# Fitting a nanobody to chorismate mutase

The site on this Hyphomicrobiales chorismate mutase poses a problem of mixed chemistry. Its helices set hydrophobic side chains among charges of both signs, beside a proline-rich loop. A binder has to cover the greasy parts while giving any polar group it buries a partner.

Target sequence: MIVNEVLALQQAIDQIDDQLIELLRRRFEHSRRIGVIKKSAAQPPVDPSRVQSQRDRFLRHCAESGLDPEMSKQLLLAITDRVIAERLAAAD

Starting nanobody (VHH): QVQLQESGGGLVQAGGSLRLSCAASGSIADFLFATWYRQAPGKQREWVATMFRYGLTQYASSVEGRFTLSRDNAKNTVYLQMNSLKPEDTAVYYCNLVTLDGDYWGQGTQVTVSS

Here is the predicted structure of the unmutated complex.
Amino acid sequence: MIVNEVLALQQAIDQIDDQLIELLRRRFEHSRRIGVIKKSAAQPPVDPSRVQSQRDRFLRHCAESGLDPEMSKQLLLAITDRVIAERLAAAD
Amino acid sequence: QVQLQESGGGLVQAGGSLRLSCAASGSIADFLFATWYRQAPGKQREWVATMFRYGLTQYASSVEGRFTLSRDNAKNTVYLQMNSLKPEDTAVYYCNLVTLDGDYWGQGTQVTVSS
């Protein structure tokens, strides 16, 4: 009984993780497209005001959803660091 | 809570160099970016340069090639190396630090470049 319920919840988590991974893939696809547009328009690769507004929006939504504040910050940092790394690499 | 202290300003002749420092008094482990702005008398504040994590730097066209950002993680300090200074670089320079927890500003440091 308890073992079957735990296994069912583990399978539900695996499905959620698959969705999270696909959403991240789509998110970075859009981020890369923005990077190409900025490069062709001779604009700076990263916009600090956008980084700041994205931080505010992301962390506010995480807090409203009851997520742990420290986990939410580490998640945002991982995403923004990867965006910056990709923009730096794209500069040739 | 983070407090910022700018230093390194002063009077210098055209063609000279200065290094500005922006030292944070607390942890900046969640640092997103640091920006230098400047404001000359009677003018609007002007973006100078931004440093993001992991070495991405961006510069205003008026300073590119002359100014260089760097950081010392152990000292929680961001630097602006200013070379080939011109009279139009004369301004109060402000440091802005944006972290995961907040937005912080220093009080400014005066740079005066004489002709």

Residues are numbered sequentially along each chain, not by an antibody scheme. All structures and effects come from comparing predicted complexes, and none is measured. Each step tests a mutation on the working design, the best one so far.

## CDR1 and the helix around target V51

Binder L32 rests on target V51 and R55. What is the expected effect of L32M? It is expected to enhance binding, and joins the working design. Methionine keeps R55 but leaves V51. Elsewhere, binder W47, F52 and L56 gain packing, while some contacts with target P48 and D81 lapse. The flexible side chain may let the whole nanobody settle differently.

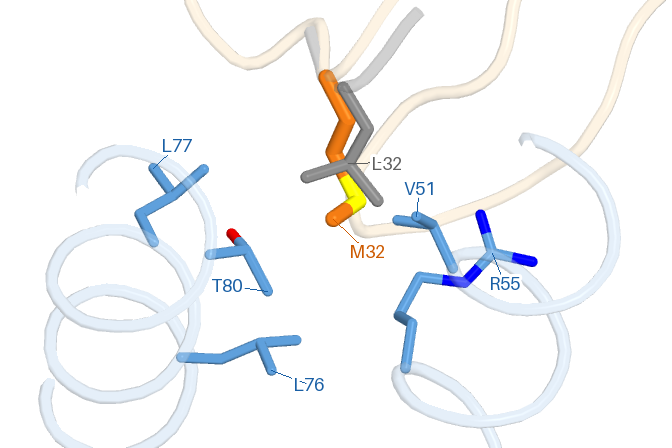
L32M near target V51, R55, L76 and L77, with the old side chain gray, the new one orange and target residues blue. In every panel, a dashed line is a polar contact in that particular model; only those that persist from model to model count as bonds in the text.

Binder F33 lies against target P48 and V51. Does F33V gain or lose affinity? Neither, by prediction, so phenylalanine stays. Valine touches only V51, but binder M32 now reaches target V51 and L76, perhaps compensating.

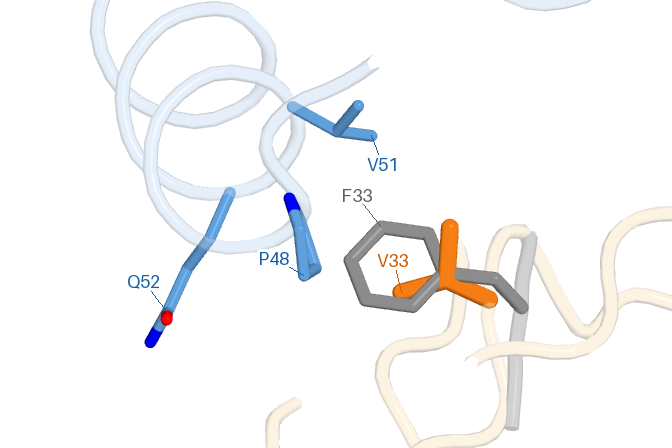
F33V with target P48, V51 and Q52.

## CDR3 and CDR2 against the helices

Binder V98 contacts target Q52. Is V98I expected to increase affinity? No, a decrease is expected, and it is dropped. Isoleucine touches the same residue, so its extra carbon may only crowd a polar spot.

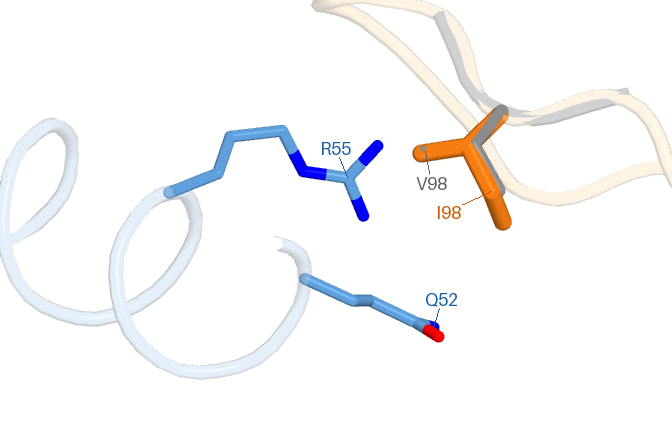
V98I beside target Q52 and R55.

Binder L100 leans on target K73 and L77. Is L100T likely to reinforce the interaction? No, it is likely left as is, and leucine remains. Threonine reaches both partners, so a smaller branched side chain seems sufficient.

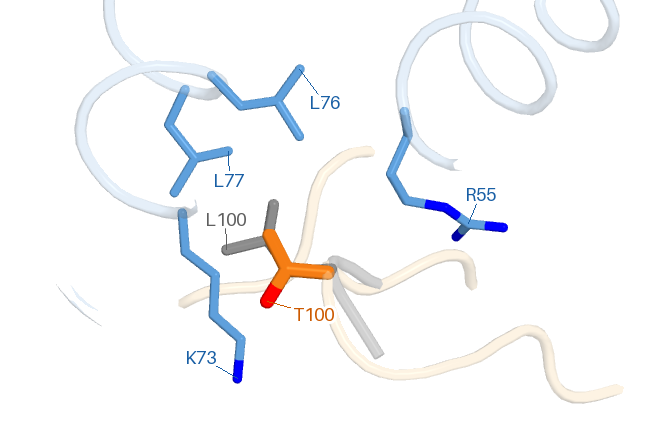
L100T near target K73, L76 and L77.

Binder R53 lies along target L77 and forms a salt bridge with target D81. How should R53V affect binding? It is expected to diminish it sharply, and is rejected. The variant cannot be placed confidently on the target, so its contacts are unknown. Valine lacks both the reach and the charge to pair with D81, a plausible cause.

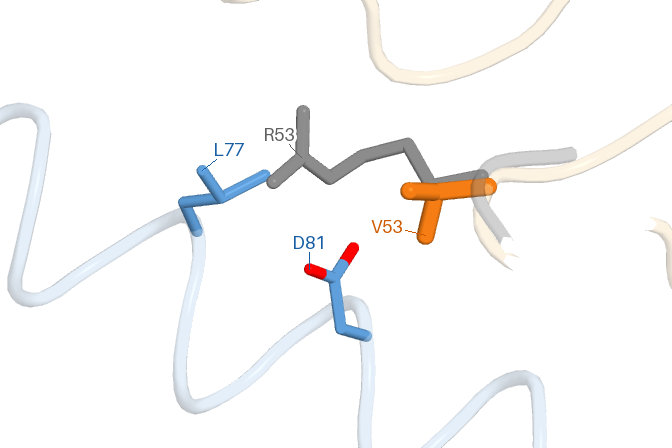
R53V with target L77 and D81.

## Packing from CDR1 and CDR3

Binder F33 still covers target P48 and V51. Does F33L raise or lower affinity? Predicted affinity rises, and the mutation is carried forward. Leucine keeps both contacts. It may fit more comfortably than the flat ring while still reaching P48, which valine misses.

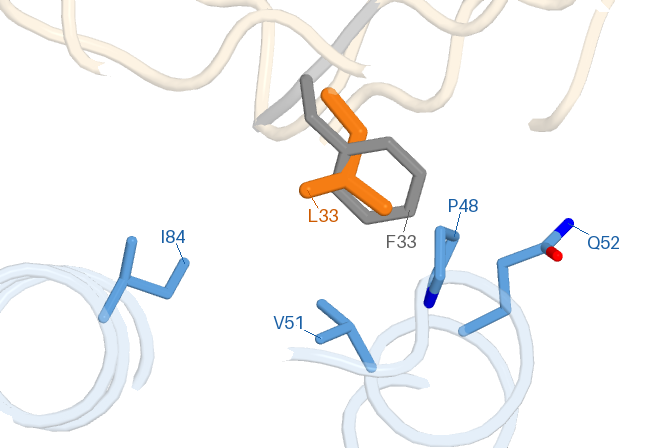
F33L among target P48, V51, Q52 and I84.

Would L100R, at the binder's contact with target K73 and L77, be expected to increase affinity? No, the prediction is a decrease, so leucine stays. Arginine keeps both contacts and adds a salt bridge to target E70, while binder W47 gains target P48. The cost of placing a positive charge near target K73 and R55 may outweigh these additions.

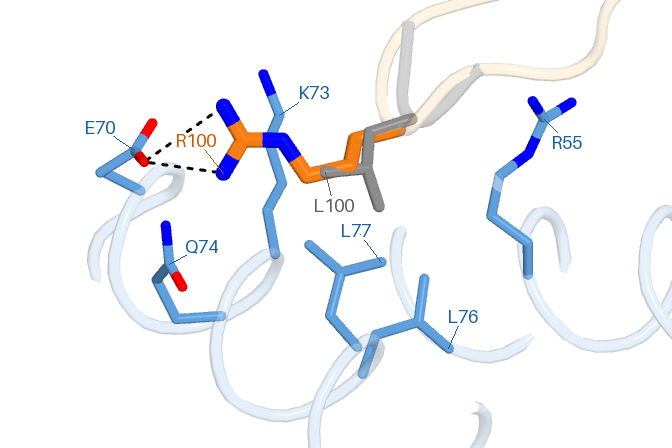
L100R near target R55, E70, K73 and L77.

Binder V98 still meets target Q52. Is V98G likely to strengthen the interaction? Yes, it is likely reinforced, and glycine enters the working design. It only grazes target Q52 and R55, but binder L33 now packs against Q52. Together with the isoleucine result, this suggests that bulk here obstructs neighboring contacts.

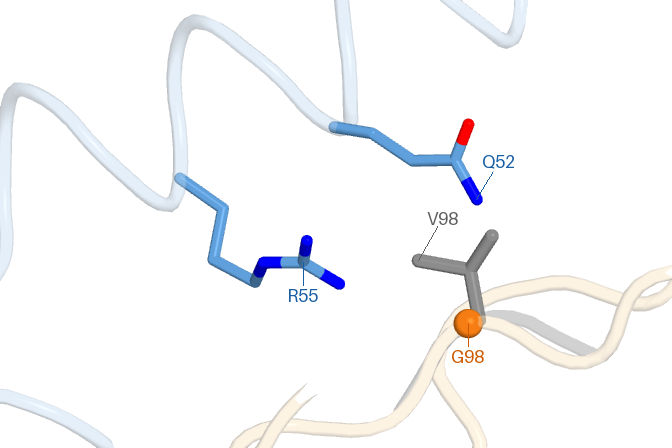
V98G beside target Q52 and R55.

## The target's loop and the edge of CDR1

Binder Q58 touches target P44, P45, V46 and L88, and hydrogen bonds to the V46 backbone. What should Q58K do to binding? A large loss is expected, and it is discarded. No reliable binding arrangement emerges. Lysine may be a poor substitute for the neutral amide, bringing a charge into hydrophobic surroundings.

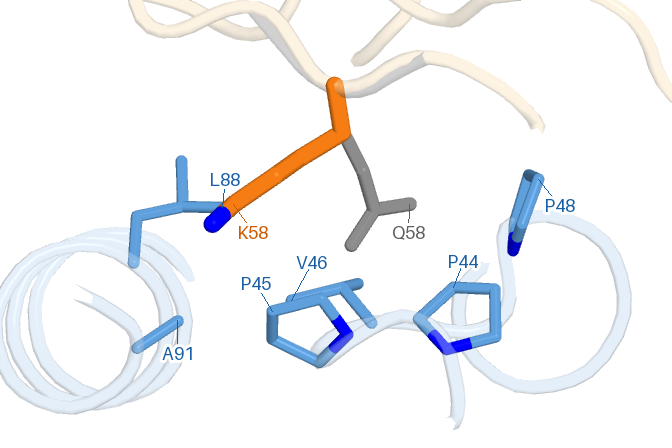
Q58K laid onto the earlier design's pose, near target P44, P45, V46 and L88.

Binder T35 just brushes target P48. Does T35Y gain or lose affinity? It is predicted to lose, so threonine remains. Tyrosine does pack on P48, but binder Q58 loses target P44. The large ring may nudge the nanobody away from its fit along the loop.

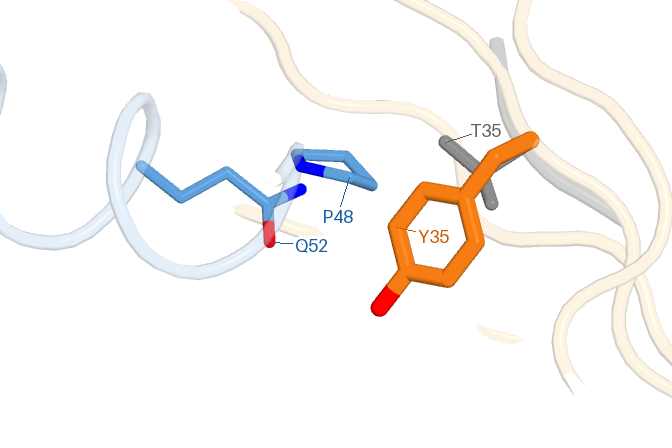
T35Y with target P48 and Q52.

Binder F31 has no consistent contact with the target. Is an increase in affinity expected from F31M? No change is expected, and it is not adopted. Methionine finds no steady partner either, which probably explains the indifference.

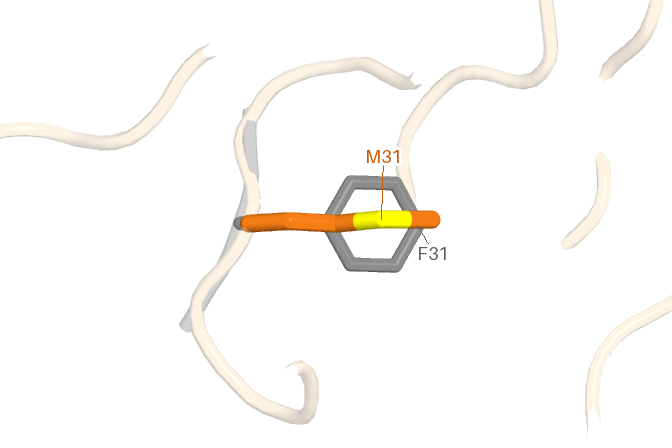
F31M, with no target residue close enough to draw.

## Polar contacts and the patch around target L88

Binder D103 packs against and hydrogen bonds to target Q52, and forms a salt bridge with target R55, despite the like charge of target D56 nearby. Is D103W likely to reinforce the interaction? No, it is likely to undermine it severely, so aspartate stays. Tryptophan keeps only the packing, and binder L33 and N96 also lose Q52. Escaping the repulsion apparently cannot repay the loss of this polar network.

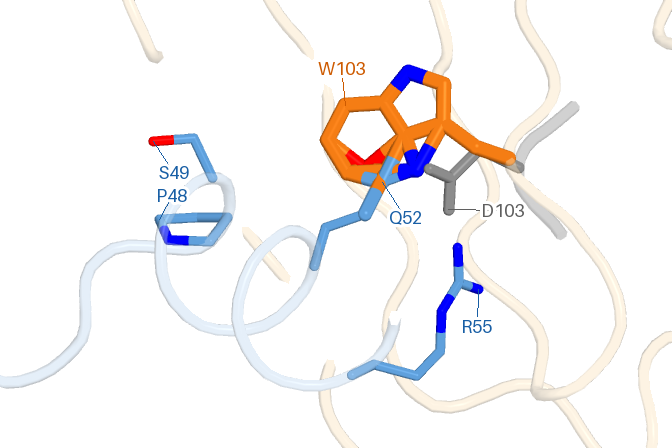
D103W near target P48, S49, Q52 and R55.

What is expected of Q58I, which replaces the binder glutamine bonded to the backbone of target V46? Weaker binding is predicted, and it is set aside. Isoleucine touches target P45, V46 and L88 but cannot make the hydrogen bond, and binder F52, Y54 and L56 each lose packing. With the lysine result, this points to the amide as an anchor for CDR2.

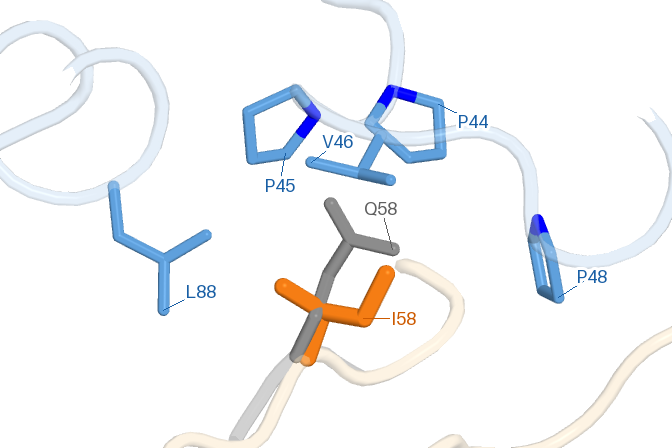
Q58I with target P44, P45, V46 and L88.

Binder L56 sits on target A85 and L88. Does L56R gain or lose affinity? Neither is predicted, so leucine is retained. Arginine keeps both contacts, presumably through its hydrocarbon stem, although binder Q58 loses some packing.

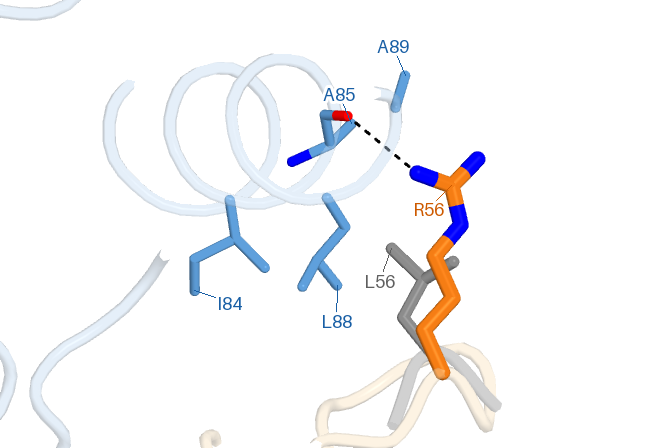
L56R beside target I84, A85, L88 and A89.

Binder N96 hydrogen bonds to target Q52. Should N96M increase affinity? No, a decrease is expected, and asparagine stays. Methionine hardly meets Q52, and binder L33 loses its contact there too. The amide may help hold the target's glutamine in place.

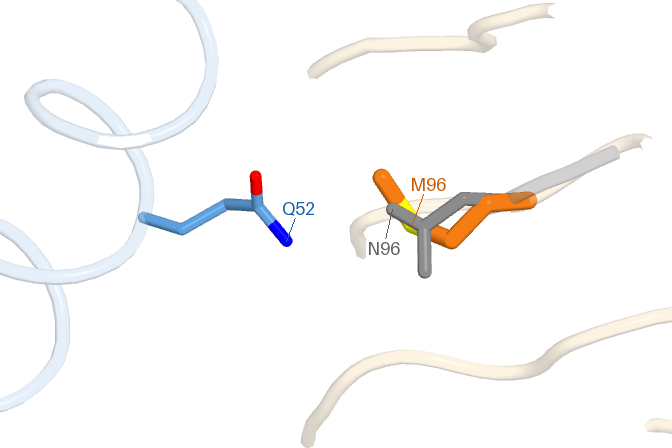
N96M with target Q52.

## The CDR3 and CDR2 turns

Is L100A, which shortens the binder leucine lying on target K73 and L77, likely to reinforce the interaction? No, it is likely to be greatly weakened, and the mutation is rejected. Alanine touches K73 but no longer L77. Since threonine reaches L77 and is tolerated, covering that hydrophobic residue appears to matter.

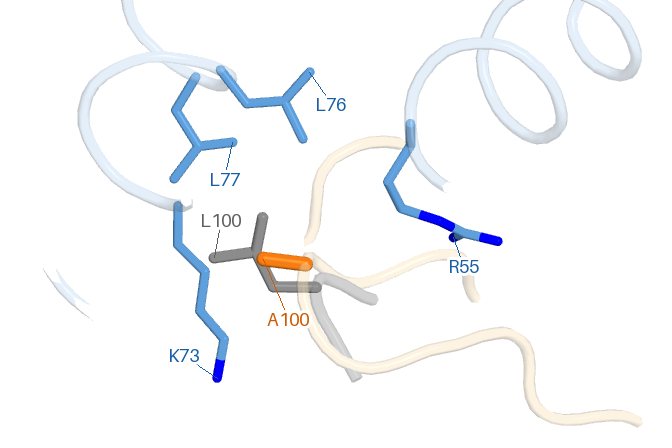
L100A near target K73, L76 and L77.

Binder G55 makes no lasting contact with the target. What is the expected effect of G55D? It is expected to enhance binding, and is kept. Aspartate makes no lasting contact either, so the contacts do not explain the gain.

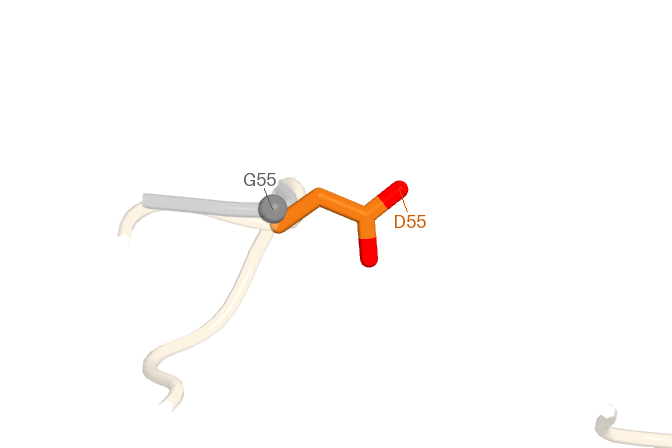
G55D, with no target residue near enough to show.

## What this target wants

The best design carries L32M, F33L, V98G and G55D. Its modelled interface is confident, and its predicted binding is far better than that of the start.

Final sequence: QVQLQESGGGLVQAGGSLRLSCAASGSIADFMLATWYRQAPGKQREWVATMFRYDLTQYASSVEGRFTLSRDNAKNTVYLQMNSLKPEDTAVYYCNLGTLDGDYWGQGTQVTVSS

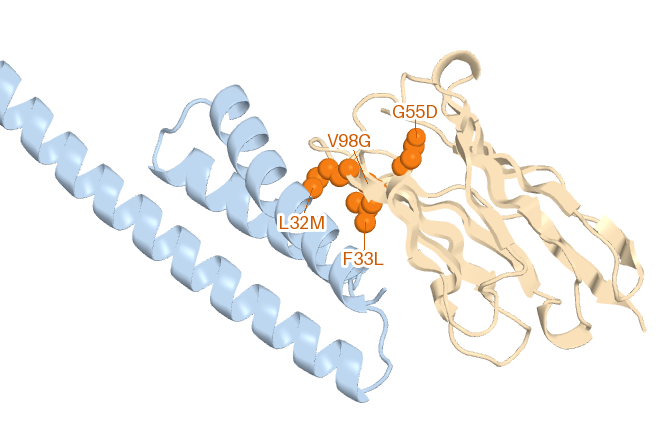
The final complex, with the target pale blue, the binder pale orange and side chains that differ from the start as orange spheres.

The predictions favor matched polar partners at the binder's key positions: R53 for target D81, D103 for target R55 and Q52, N96 for target Q52, and Q58 for the backbone of target V46. Binder D101 also pairs with target K73, though it is untested.

Around these, they favor well-fitted packing: methionine at binder position 32, leucine at 33 over target P48 and V51, and an uncharged side chain at 100 long enough to reach target L77. Glycine is preferred at 98 and, for unclear reasons, aspartate at 55. Binder positions 31 and 56 tolerate the alternatives tried.

They disfavor added bulk at binder positions 35 and 98, positive charge at 58 and 100, alanine at 100, and trading the polar anchors for hydrophobic side chains.